User: What surface of the Xanthomonas DUF6566 domain-containing protein does this antibody Fv cover?

Target sequence: MSRQSRFETTTYCEHEIRVRVEQASPTAKWTPWVDVYADGGGTRLPRINDGTQTWDTYQDAIAQGFRAGRQLIDKQRQTVDA

Starting heavy-chain and light-chain variable domains: VH: EVQLQQSGPELVQPGASVKISCKTSGYTFTTFPMHWVKQSHGKSLEWIGGINTKKGKTSYKQSFKDKATLTVDKSSSTAYMELNSLTSEDSAVYYCATLGFSYWGQGTLVTVSA VL: DILLTQSPAILSVSPGERVSFSCRASQSVGDNLHWFQQRINGSPRLLIEYATDLASGIPSRFSGSGSGTDFTLTINSVESEDIADYYCQQSKSDVVTFGSGTKLEIK

The predicted pose of the binder on its target:
């Protein structure tokens, strides 16, 4: 098994956060990729934190991916209502 | 790739008005607010206000409430800031920024001549 | 408005040294504190968001720490390209504010 991936989703503020994490080799750290969708999946938000950071476990990478997704959604509400 | 392209430098007389544009590309314009920031020469960054690009609702720092007017044109994915009644205190570089200040325009120099 | 106080105003260090920038908020901002670099004639560039999260494309020599009211930006080993002004910024309140900035000089 030279490459592995995991995929999880959650809902936050009427958005869907989809996180895929990849491990390039069995001993490599995990890299998250995060996509956020609004409008029931009709609108994809732009990526702004493109994972140059990695984590030791896929659980940590998933958690960090969800954190990044929630922060992106929170930026929509910054200072003026969405 | 997200890009914010601002209009060019302005040299204006005291008492005049100026309107700065911030043309966006690479993302859906209505999904994030646009923020505007002032930087006077040799000084820190000062938030002017923000505009909800979908609904047009604005929020201003109190000191800019009678100075700046923020608008958008959804059809061209462009945000605007108008500064009125210009004085030498308004001479500065003005930036637009979006996605929580992750992306910034290149800045627009406004010089108010004596 | 939440006041952000940066200290010192100027940092002067040799290449390869470790340097730390301080930002103190007048009231708690939780982790909603962000750091920017601005080189001469450049636009602000996001370095660290939410106190600790390294922004895309930023070298790993940059790190952030702190929460609440006291925050630190650290460059582990300063390089000549790091000559710039550094600003903290909070978005906890409805009114966004920036710190006064710290200028980094390289000897």
């Amino acid at each position: 098994m030279s490459r592995q991936s995991r995929f999880e989703t959650t809902t936050y503020c009427e958005h869907e956060i989809r996180v895929r994490v990849e491990q390039a080799s069995p001993t490599a750290k995990w890299t998250p990729w995060v996509d956020v969708y609004a409008d029931g999946g009709g609108t994809r938000l732009p990526r702004i934190n493109d994972g140059t950071q990695t984590w030791d476990t896929y659980q940590d990478a998933i958690a960090q991916g969800f954190r990044a997704g929630r922060q992106l959604i929170d930026k929509q509400r910054q200072t003026v209502d969405a | 790739e997200v890009q914010l392209q601002q209009s060019g430098p302005e040299l204006v007389q005291p008492g005049a008005s100026v309107k700065i544009s911030c043309k966006t590309s690479g993302y859906t314009f209505t999904t994030f607010p646009m923020h505007w920031v002032k930087q006077s020469h040799g000084k820190s960054l000062e938030w002017i206000g923000g505009i909800n690009t979908k609904k047009g609702k604005t929020s201003y720092k109190q000191s800019f409430k009678d100075k700046a007017t923020l608008t958008v044109d959804k059809s061209s994915s462009t945000a605007y800031m108008e500064l009125n009644s210009l004085t030498s205190e308004d001479s500065a570089v003005y930036y637009c920024a979006t996605l929580g200040f992750s992306y910034w325009g290149q800045g627009t120099l406004v010089t108010v001549s004596a | 408005d939440i006041l952000l106080t940066q200290s010192p105003a100027i940092l002067s260090v040799s290449p390869g040294e470790r340097v730390s920038f301080s930002c103190r908020a007048s009231q708690s901002v939780g982790d909603n504190l962000h750091w920017f670099q601005q080189r001469i004639n450049g636009s602000p560039r996001l370095l660290i968001e939410y106190a600790t999260d390294l922004a895309s494309g930023i070298p790993s020599r940059f790190s952030g720490s702190g929460s609440g009211t006291d925050f630190t930006l650290t460059i582990n080993s300063v390089e000549s390209e790091d000559i710039a002004d550094y600003y903290c910024q909070q978005s906890k309140s409805d009114v966004v504010t920036f710190g006064s900035g710290t200028k980094l000089e390289i000897k």

Reply: It covers a helical face from Arg67 to Gln76, the tail from Gln78 to Ala82, and a loop around Leu45 and Pro46. Heavy-chain residues meet the loop, helix and tail, while light-chain carboxylates pair with target Arg67 and Lys75. All structures and effects here are computational predictions, judged at the interface rather than measured. Numbering runs sequentially along each chain.

User: Is heavy-chain p.Asn52Tyr likely to hurt the interaction?

Reply: Yes, severely, by prediction. Asn52 rests against target Val80 and hydrogen-bonds to the Asp81 backbone. With tyrosine, no reliable complex emerges. The ring probably cannot fit where the small amide reaches the tail.

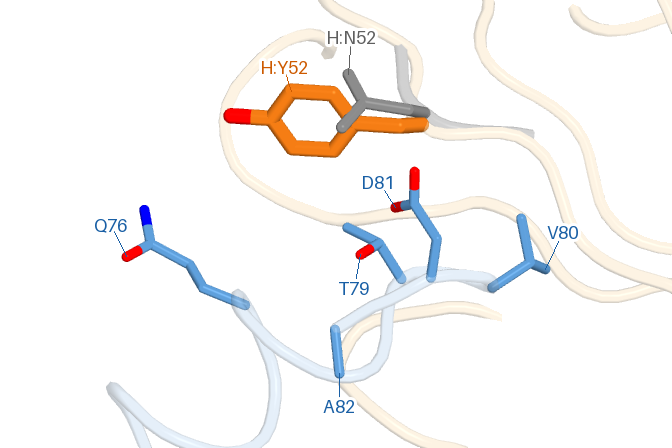
Heavy-chain p.Asn52Tyr near target Val80 and Asp81, with the old side chain gray, the new one orange and target residues blue. Each close-up shows one of several predicted models, with close polar atoms joined by dashes; the text follows the consensus of the predictions, so the two can differ.

User: Does light-chain p.Ser91Thr hurt binding?

Reply: No, it is predicted to help, and this variant becomes the incumbent, the best design so far. Threonine loses serine's hydrogen bond to target Gln78 but still lies against it, and heavy-chain Ser59 gains a hydrogen bond to the target Thr79 backbone. The added methyl may seat the tail better.

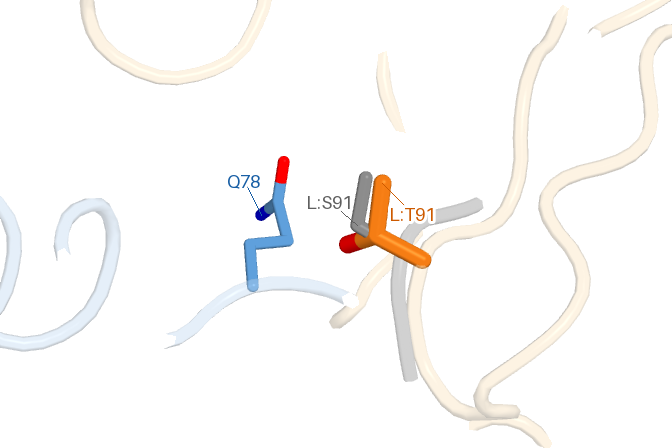
Light-chain p.Ser91Thr beside target Gln78.

User: Should heavy-chain p.Phe32Val and p.Leu99Glu, with light-chain p.Ala55Met, count as a gain-of-binding variant?

Reply: No, it loses heavily in the prediction. In the incumbent, Phe32 nestles among target Leu45, Leu72, Lys75 and Gln76, Leu99 covers Pro46, and Ala55 has no consistent contact. The variant finds no dependable placement. Shrinking the ring and putting charge against proline could both cost nonpolar packing, but their effects cannot be separated.

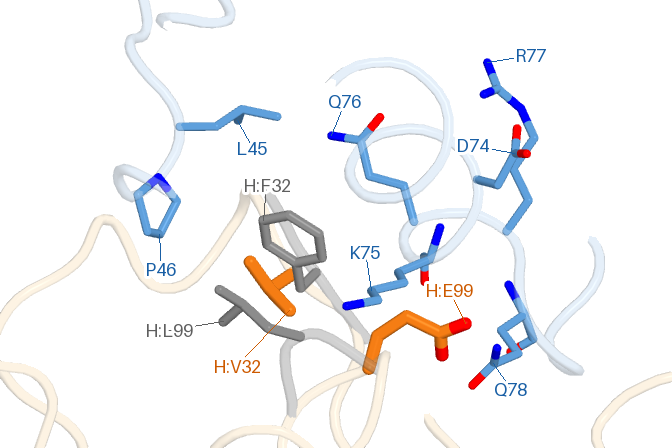
Heavy-chain p.Phe32Val and p.Leu99Glu overlaid on the earlier design's pose, near target Leu45, Pro46, Lys75 and Gln76.

User: Were the binder to carry light-chain p.Tyr50Asp, how would it fare?

Reply: Likely on par with the incumbent, so Tyr50 stays. The ring lies against target Gln71, whereas aspartate hydrogen-bonds to it. One interaction seems to compensate for the other.

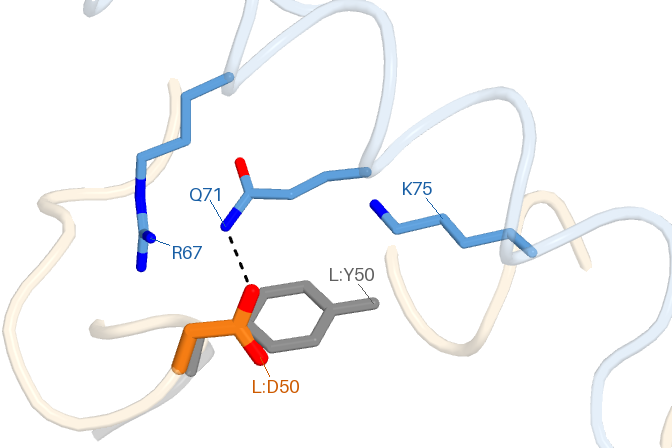
Light-chain p.Tyr50Asp with target Arg67, Gln71 and Lys75.

User: Might heavy-chain p.Phe32Tyr be expected to bind more poorly?

Reply: Yes, much poorer binding is expected. Phenylalanine fills the site between target Leu45, Leu72, Lys75 and Gln76, yet one added hydroxyl leaves the complex unresolved. The site is probably too snug and nonpolar for that group.

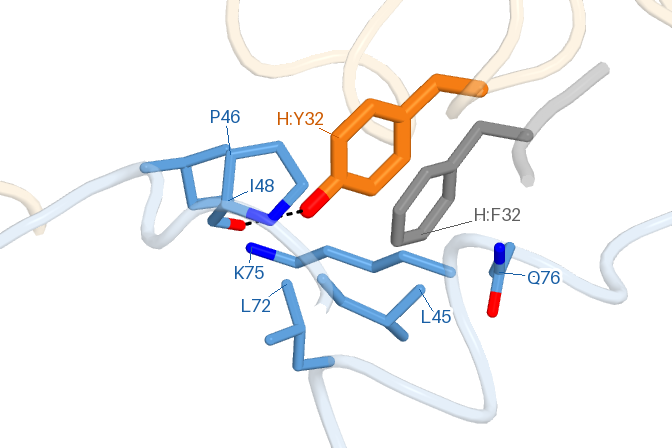
Heavy-chain p.Phe32Tyr among target Leu45, Leu72, Lys75 and Gln76.

User: What is the verdict on heavy-chain p.Ser102Tyr: help, hindrance or neither?

Reply: A predicted help, and it joins the incumbent. Serine's hydrogen bond to target Lys75 gives way to ring packing against Ile48. Light-chain Leu54 also gains a backbone hydrogen bond to target Gln53, and light-chain Ser56 meets Asp50. Covering a hydrophobic side chain and engaging more of this loop plausibly outweigh the lost bond.

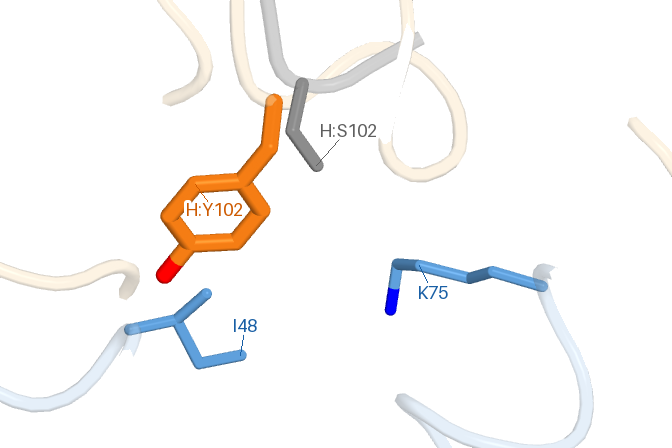
Heavy-chain p.Ser102Tyr with target Ile48 and Lys75.

User: Is heavy-chain p.Lys57Gly likely to harm the interaction?

Reply: No, it probably stays about the same, and Lys57 remains. Both residues only graze target Val80, so there seems little to lose.

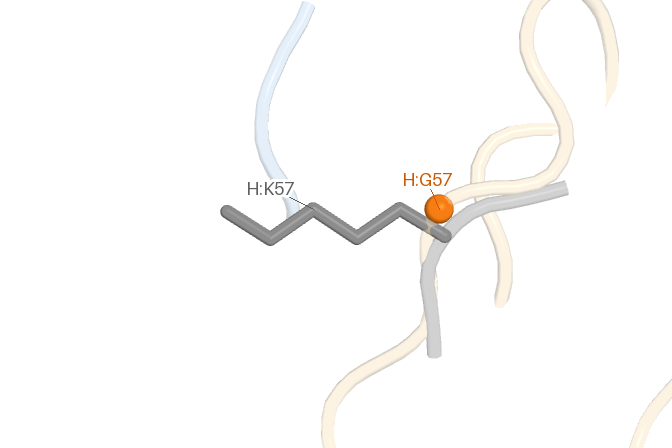
Heavy-chain p.Lys57Gly, with no target residue close enough to draw.

User: Does light-chain p.Asp94Thr weaken binding?

Reply: No, predicted binding is essentially unchanged, and Asp94 stays. Either side chain merely brushes target Thr79, so the charge appears unimportant here.

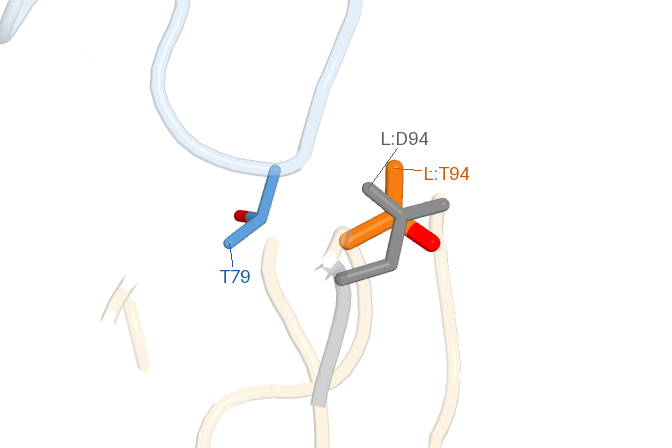
Light-chain p.Asp94Thr near target Thr79.

User: Is heavy-chain p.Phe32Tyr with light-chain p.Asp53Leu and p.Leu54Arg a gain-of-binding variant?

Reply: No, a large loss is predicted. In the incumbent, Phe32 fills its site, Asp53 forms a salt bridge with target Arg67 and a hydrogen bond with Gln71, and Leu54 bonds through its backbone to Gln53. The variant has no convincing docked arrangement. Since p.Phe32Tyr is so damaging alone, this says little about the light-chain substitutions.

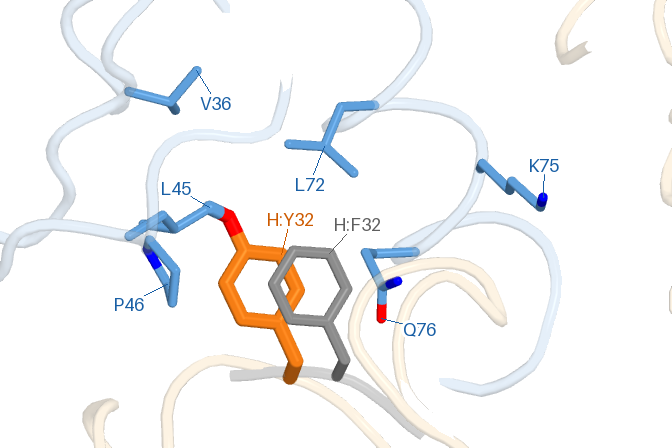
Heavy-chain p.Phe32Tyr near target Leu45, Pro46, Leu72 and Gln76.

User: How would a binder carrying heavy-chain p.His35Asn fare?

Reply: Likely better than the incumbent, which it replaces. Histidine by now simply leans on target Thr79, while asparagine keeps that contact and adds a hydrogen bond. The smaller amide seems better placed for this polar partner. Nearby, heavy-chain Lys57 takes over the target Val80 contact from Asn52 and forms a salt bridge with Asp81.

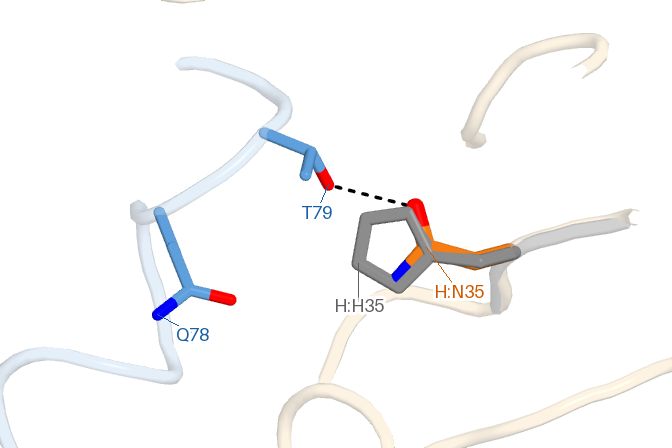
Heavy-chain p.His35Asn beside target Gln78 and Thr79.

User: Would heavy-chain p.Tyr27Asp be expected to bind more poorly?

Reply: Yes, far more poorly, by prediction. Tyr27 lies against target Pro46, and with aspartate the Fv has no credible placement. Aromatic rings suit proline's nonpolar face, which a short carboxylate probably cannot cover.

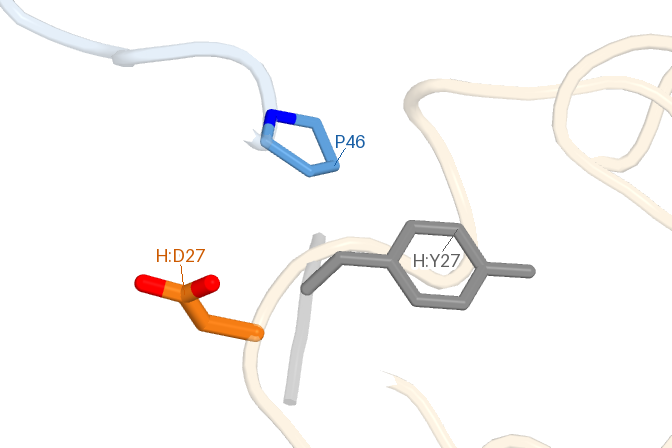
Heavy-chain p.Tyr27Asp overlaid on the earlier design's pose, beside target Pro46.

User: Are light-chain p.Glu49Gln, p.Asp53Ser and p.Ser56Tyr together a help, a hindrance or neither?

Reply: A major predicted hindrance. Glu49 and Asp53 form salt bridges with target Lys75 and Arg67 respectively, and Ser56 hydrogen-bonds to Asp50. The variant yields no trustworthy complex. Neutralizing both acids may release the helix, and tyrosine may crowd the loop, but no single substitution can be blamed.

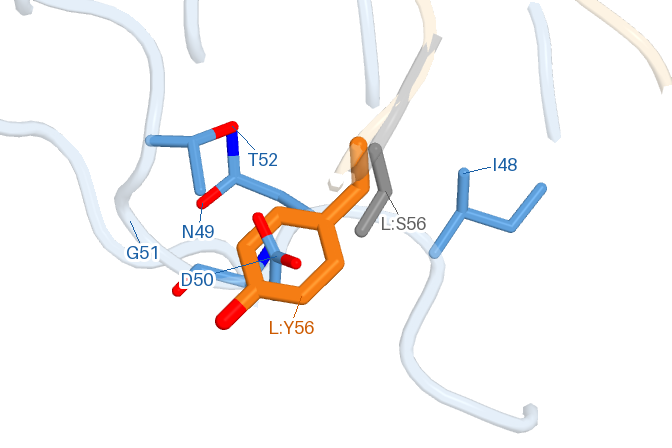
Light-chain p.Ser56Tyr overlaid on the earlier design's pose, near target Ile48, Asn49 and Asp50.

User: Is heavy-chain p.Lys57Gly with light-chain p.Leu54Arg and p.Asp94His likely to hurt the interaction?

Reply: No, it should actually help, and all three enter the incumbent. Gly57 gives up lysine's salt bridge to target Asp81 and only skims Val80. Arg54 retains the backbone hydrogen bond to Gln53 but loses leucine's packing there, and His94 lacks even aspartate's faint contact with Thr79. Heavy-chain Ser59 bonds to the target Thr79 backbone again. These contacts do not readily explain the gain, and no one substitution earns the credit.

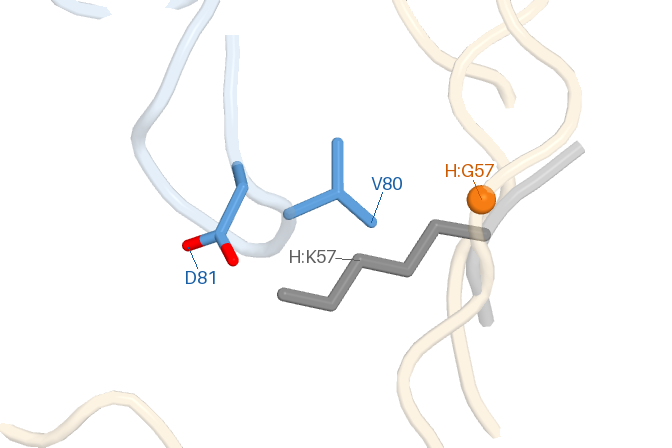
Heavy-chain p.Lys57Gly near target Val80 and Asp81.

User: Does light-chain p.Thr91Asp hurt binding?

Reply: Yes, predicted binding falls sharply. Threonine sits against target Gln78, whereas aspartate forms a salt bridge and a backbone hydrogen bond with Arg44 in a different binding pose. Charge may be unwelcome at the original site, and the new bonds evidently do not compensate.

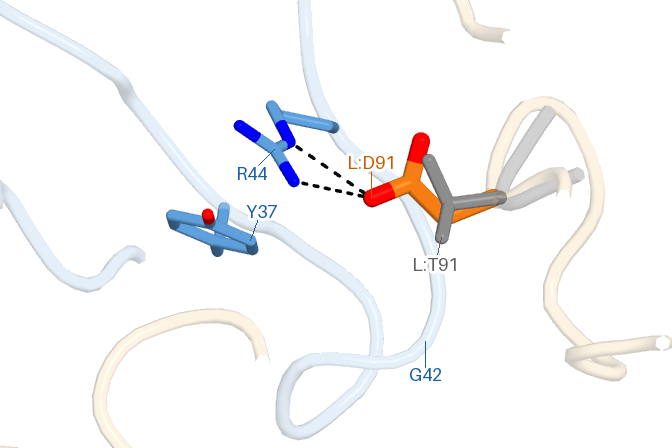
Light-chain p.Thr91Asp with the old and new binders superimposed, near target Tyr37, Gly42 and Arg44.

User: Should heavy-chain p.Phe101Gln be considered a gain-of-binding variant?

Reply: No, the predicted loss is large. Phe101 presses against target Thr79, and glutamine leaves the docking uncertain. A flexible polar chain probably cannot replace the ring's firm support for the tail.

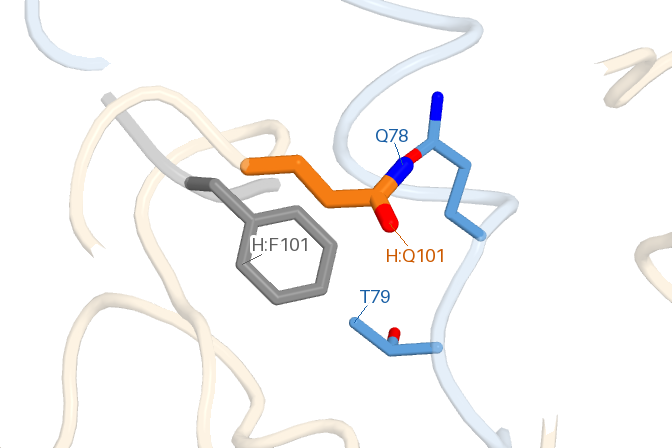
Heavy-chain p.Phe101Gln beside target Gln78 and Thr79.

User: With heavy-chain p.Asn52Ser and p.Phe101Leu plus light-chain p.Arg54Leu, how would the binder fare?

Reply: Likely far worse than the incumbent. There, Asn52 bonds to the target Asp81 backbone, Phe101 supports Thr79, and Arg54 bonds through its backbone to Gln53. No reliable complex forms with the variant. Earlier incumbents tolerate Leu54, so suspicion falls on the smaller heavy-chain residues, though neither is tested alone.

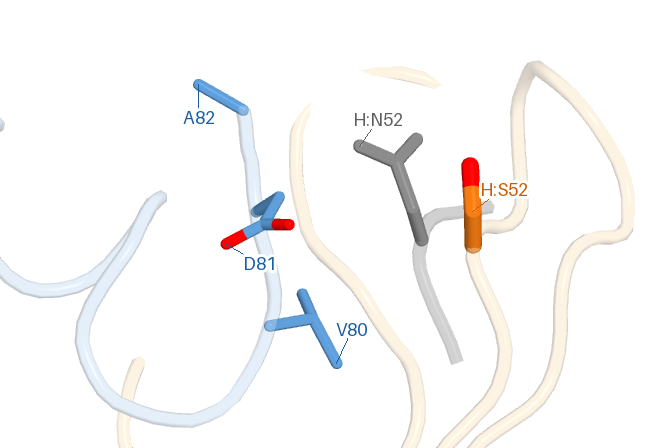
Heavy-chain p.Asn52Ser overlaid on the earlier design's pose, near target Val80, Asp81 and Ala82.

User: Might heavy-chain p.Asn35His, p.Lys54Arg and p.Tyr102Asp together bind more poorly?

Reply: Yes, much weaker binding is expected. His35 touches target Thr79 without asparagine's hydrogen bond. Arg54 turns a marginal contact with Asp39 into a salt bridge, and Asp102 pairs with Lys75 but abandons tyrosine's packing and backbone hydrogen bond at Ile48. Heavy-chain Val2 and Phe101 and light-chain Ser56 also lose contacts. Removing two earlier gains plausibly outweighs both new salt bridges, though the individual shares are unknown.

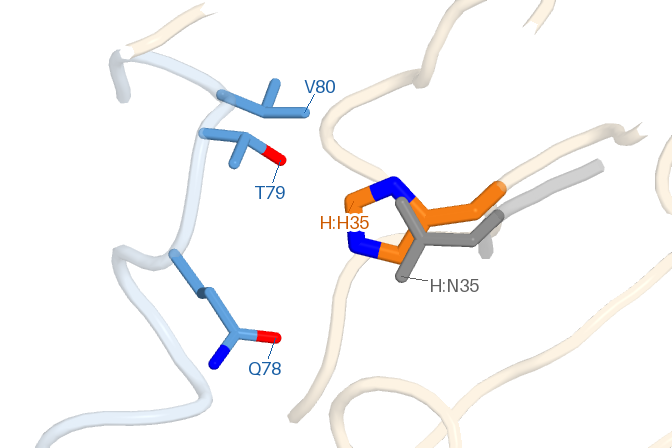
Heavy-chain p.Asn35His near target Gln78, Thr79 and Val80.

User: Which design comes out best?

Reply: The one carrying heavy-chain p.His35Asn, p.Lys57Gly and p.Ser102Tyr with light-chain p.Leu54Arg, p.Ser91Thr and p.Asp94His. It is predicted to bind far better than the starting design, with a confidently modelled interface.

Its sequences are: VH: EVQLQQSGPELVQPGASVKISCKTSGYTFTTFPMNWVKQSHGKSLEWIGGINTKKGGTSYKQSFKDKATLTVDKSSSTAYMELNSLTSEDSAVYYCATLGFYYWGQGTLVTVSA VL: DILLTQSPAILSVSPGERVSFSCRASQSVGDNLHWFQQRINGSPRLLIEYATDRASGIPSRFSGSGSGTDFTLTINSVESEDIADYYCQQTKSHVVTFGSGTKLEIK

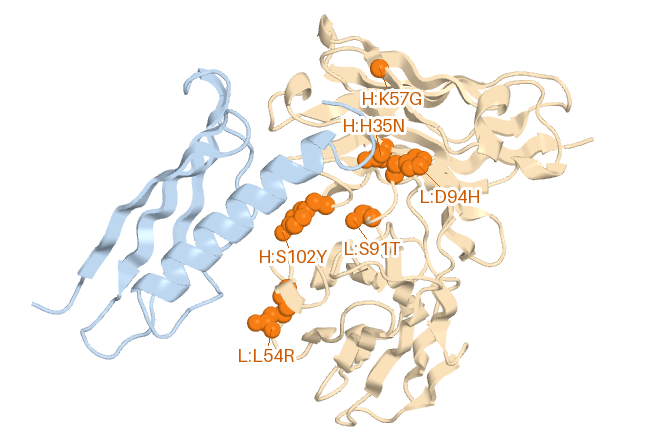
The whole final complex, with the target pale blue, the binder pale orange and side chains that differ from the start as orange spheres.

User: What does this target want from a binder?

Reply: The predictions favor aromatic packing on its loop and helix: heavy-chain Tyr27 on target Pro46, Tyr102 on Ile48, and Phe32 between Leu45 and Leu72. Along the tail, they favor heavy-chain Phe101 against target Thr79 and compact polar side chains, namely heavy-chain Asn35 at Thr79, Asn52 at the Asp81 backbone and light-chain Thr91 at Gln78.

Light-chain Glu49 and Asp53 complement target Lys75 and Arg67 and look worth keeping, although neither is changed alone. Light-chain positions 50 and 94 and heavy-chain position 57 appear more tolerant.

The predictions argue against a hydroxyl on heavy-chain Phe32, a bulky ring at heavy-chain 52, polar replacements for heavy-chain Tyr27 or Phe101, and an acid at light-chain 91. They also discourage trading close packing for new salt bridges.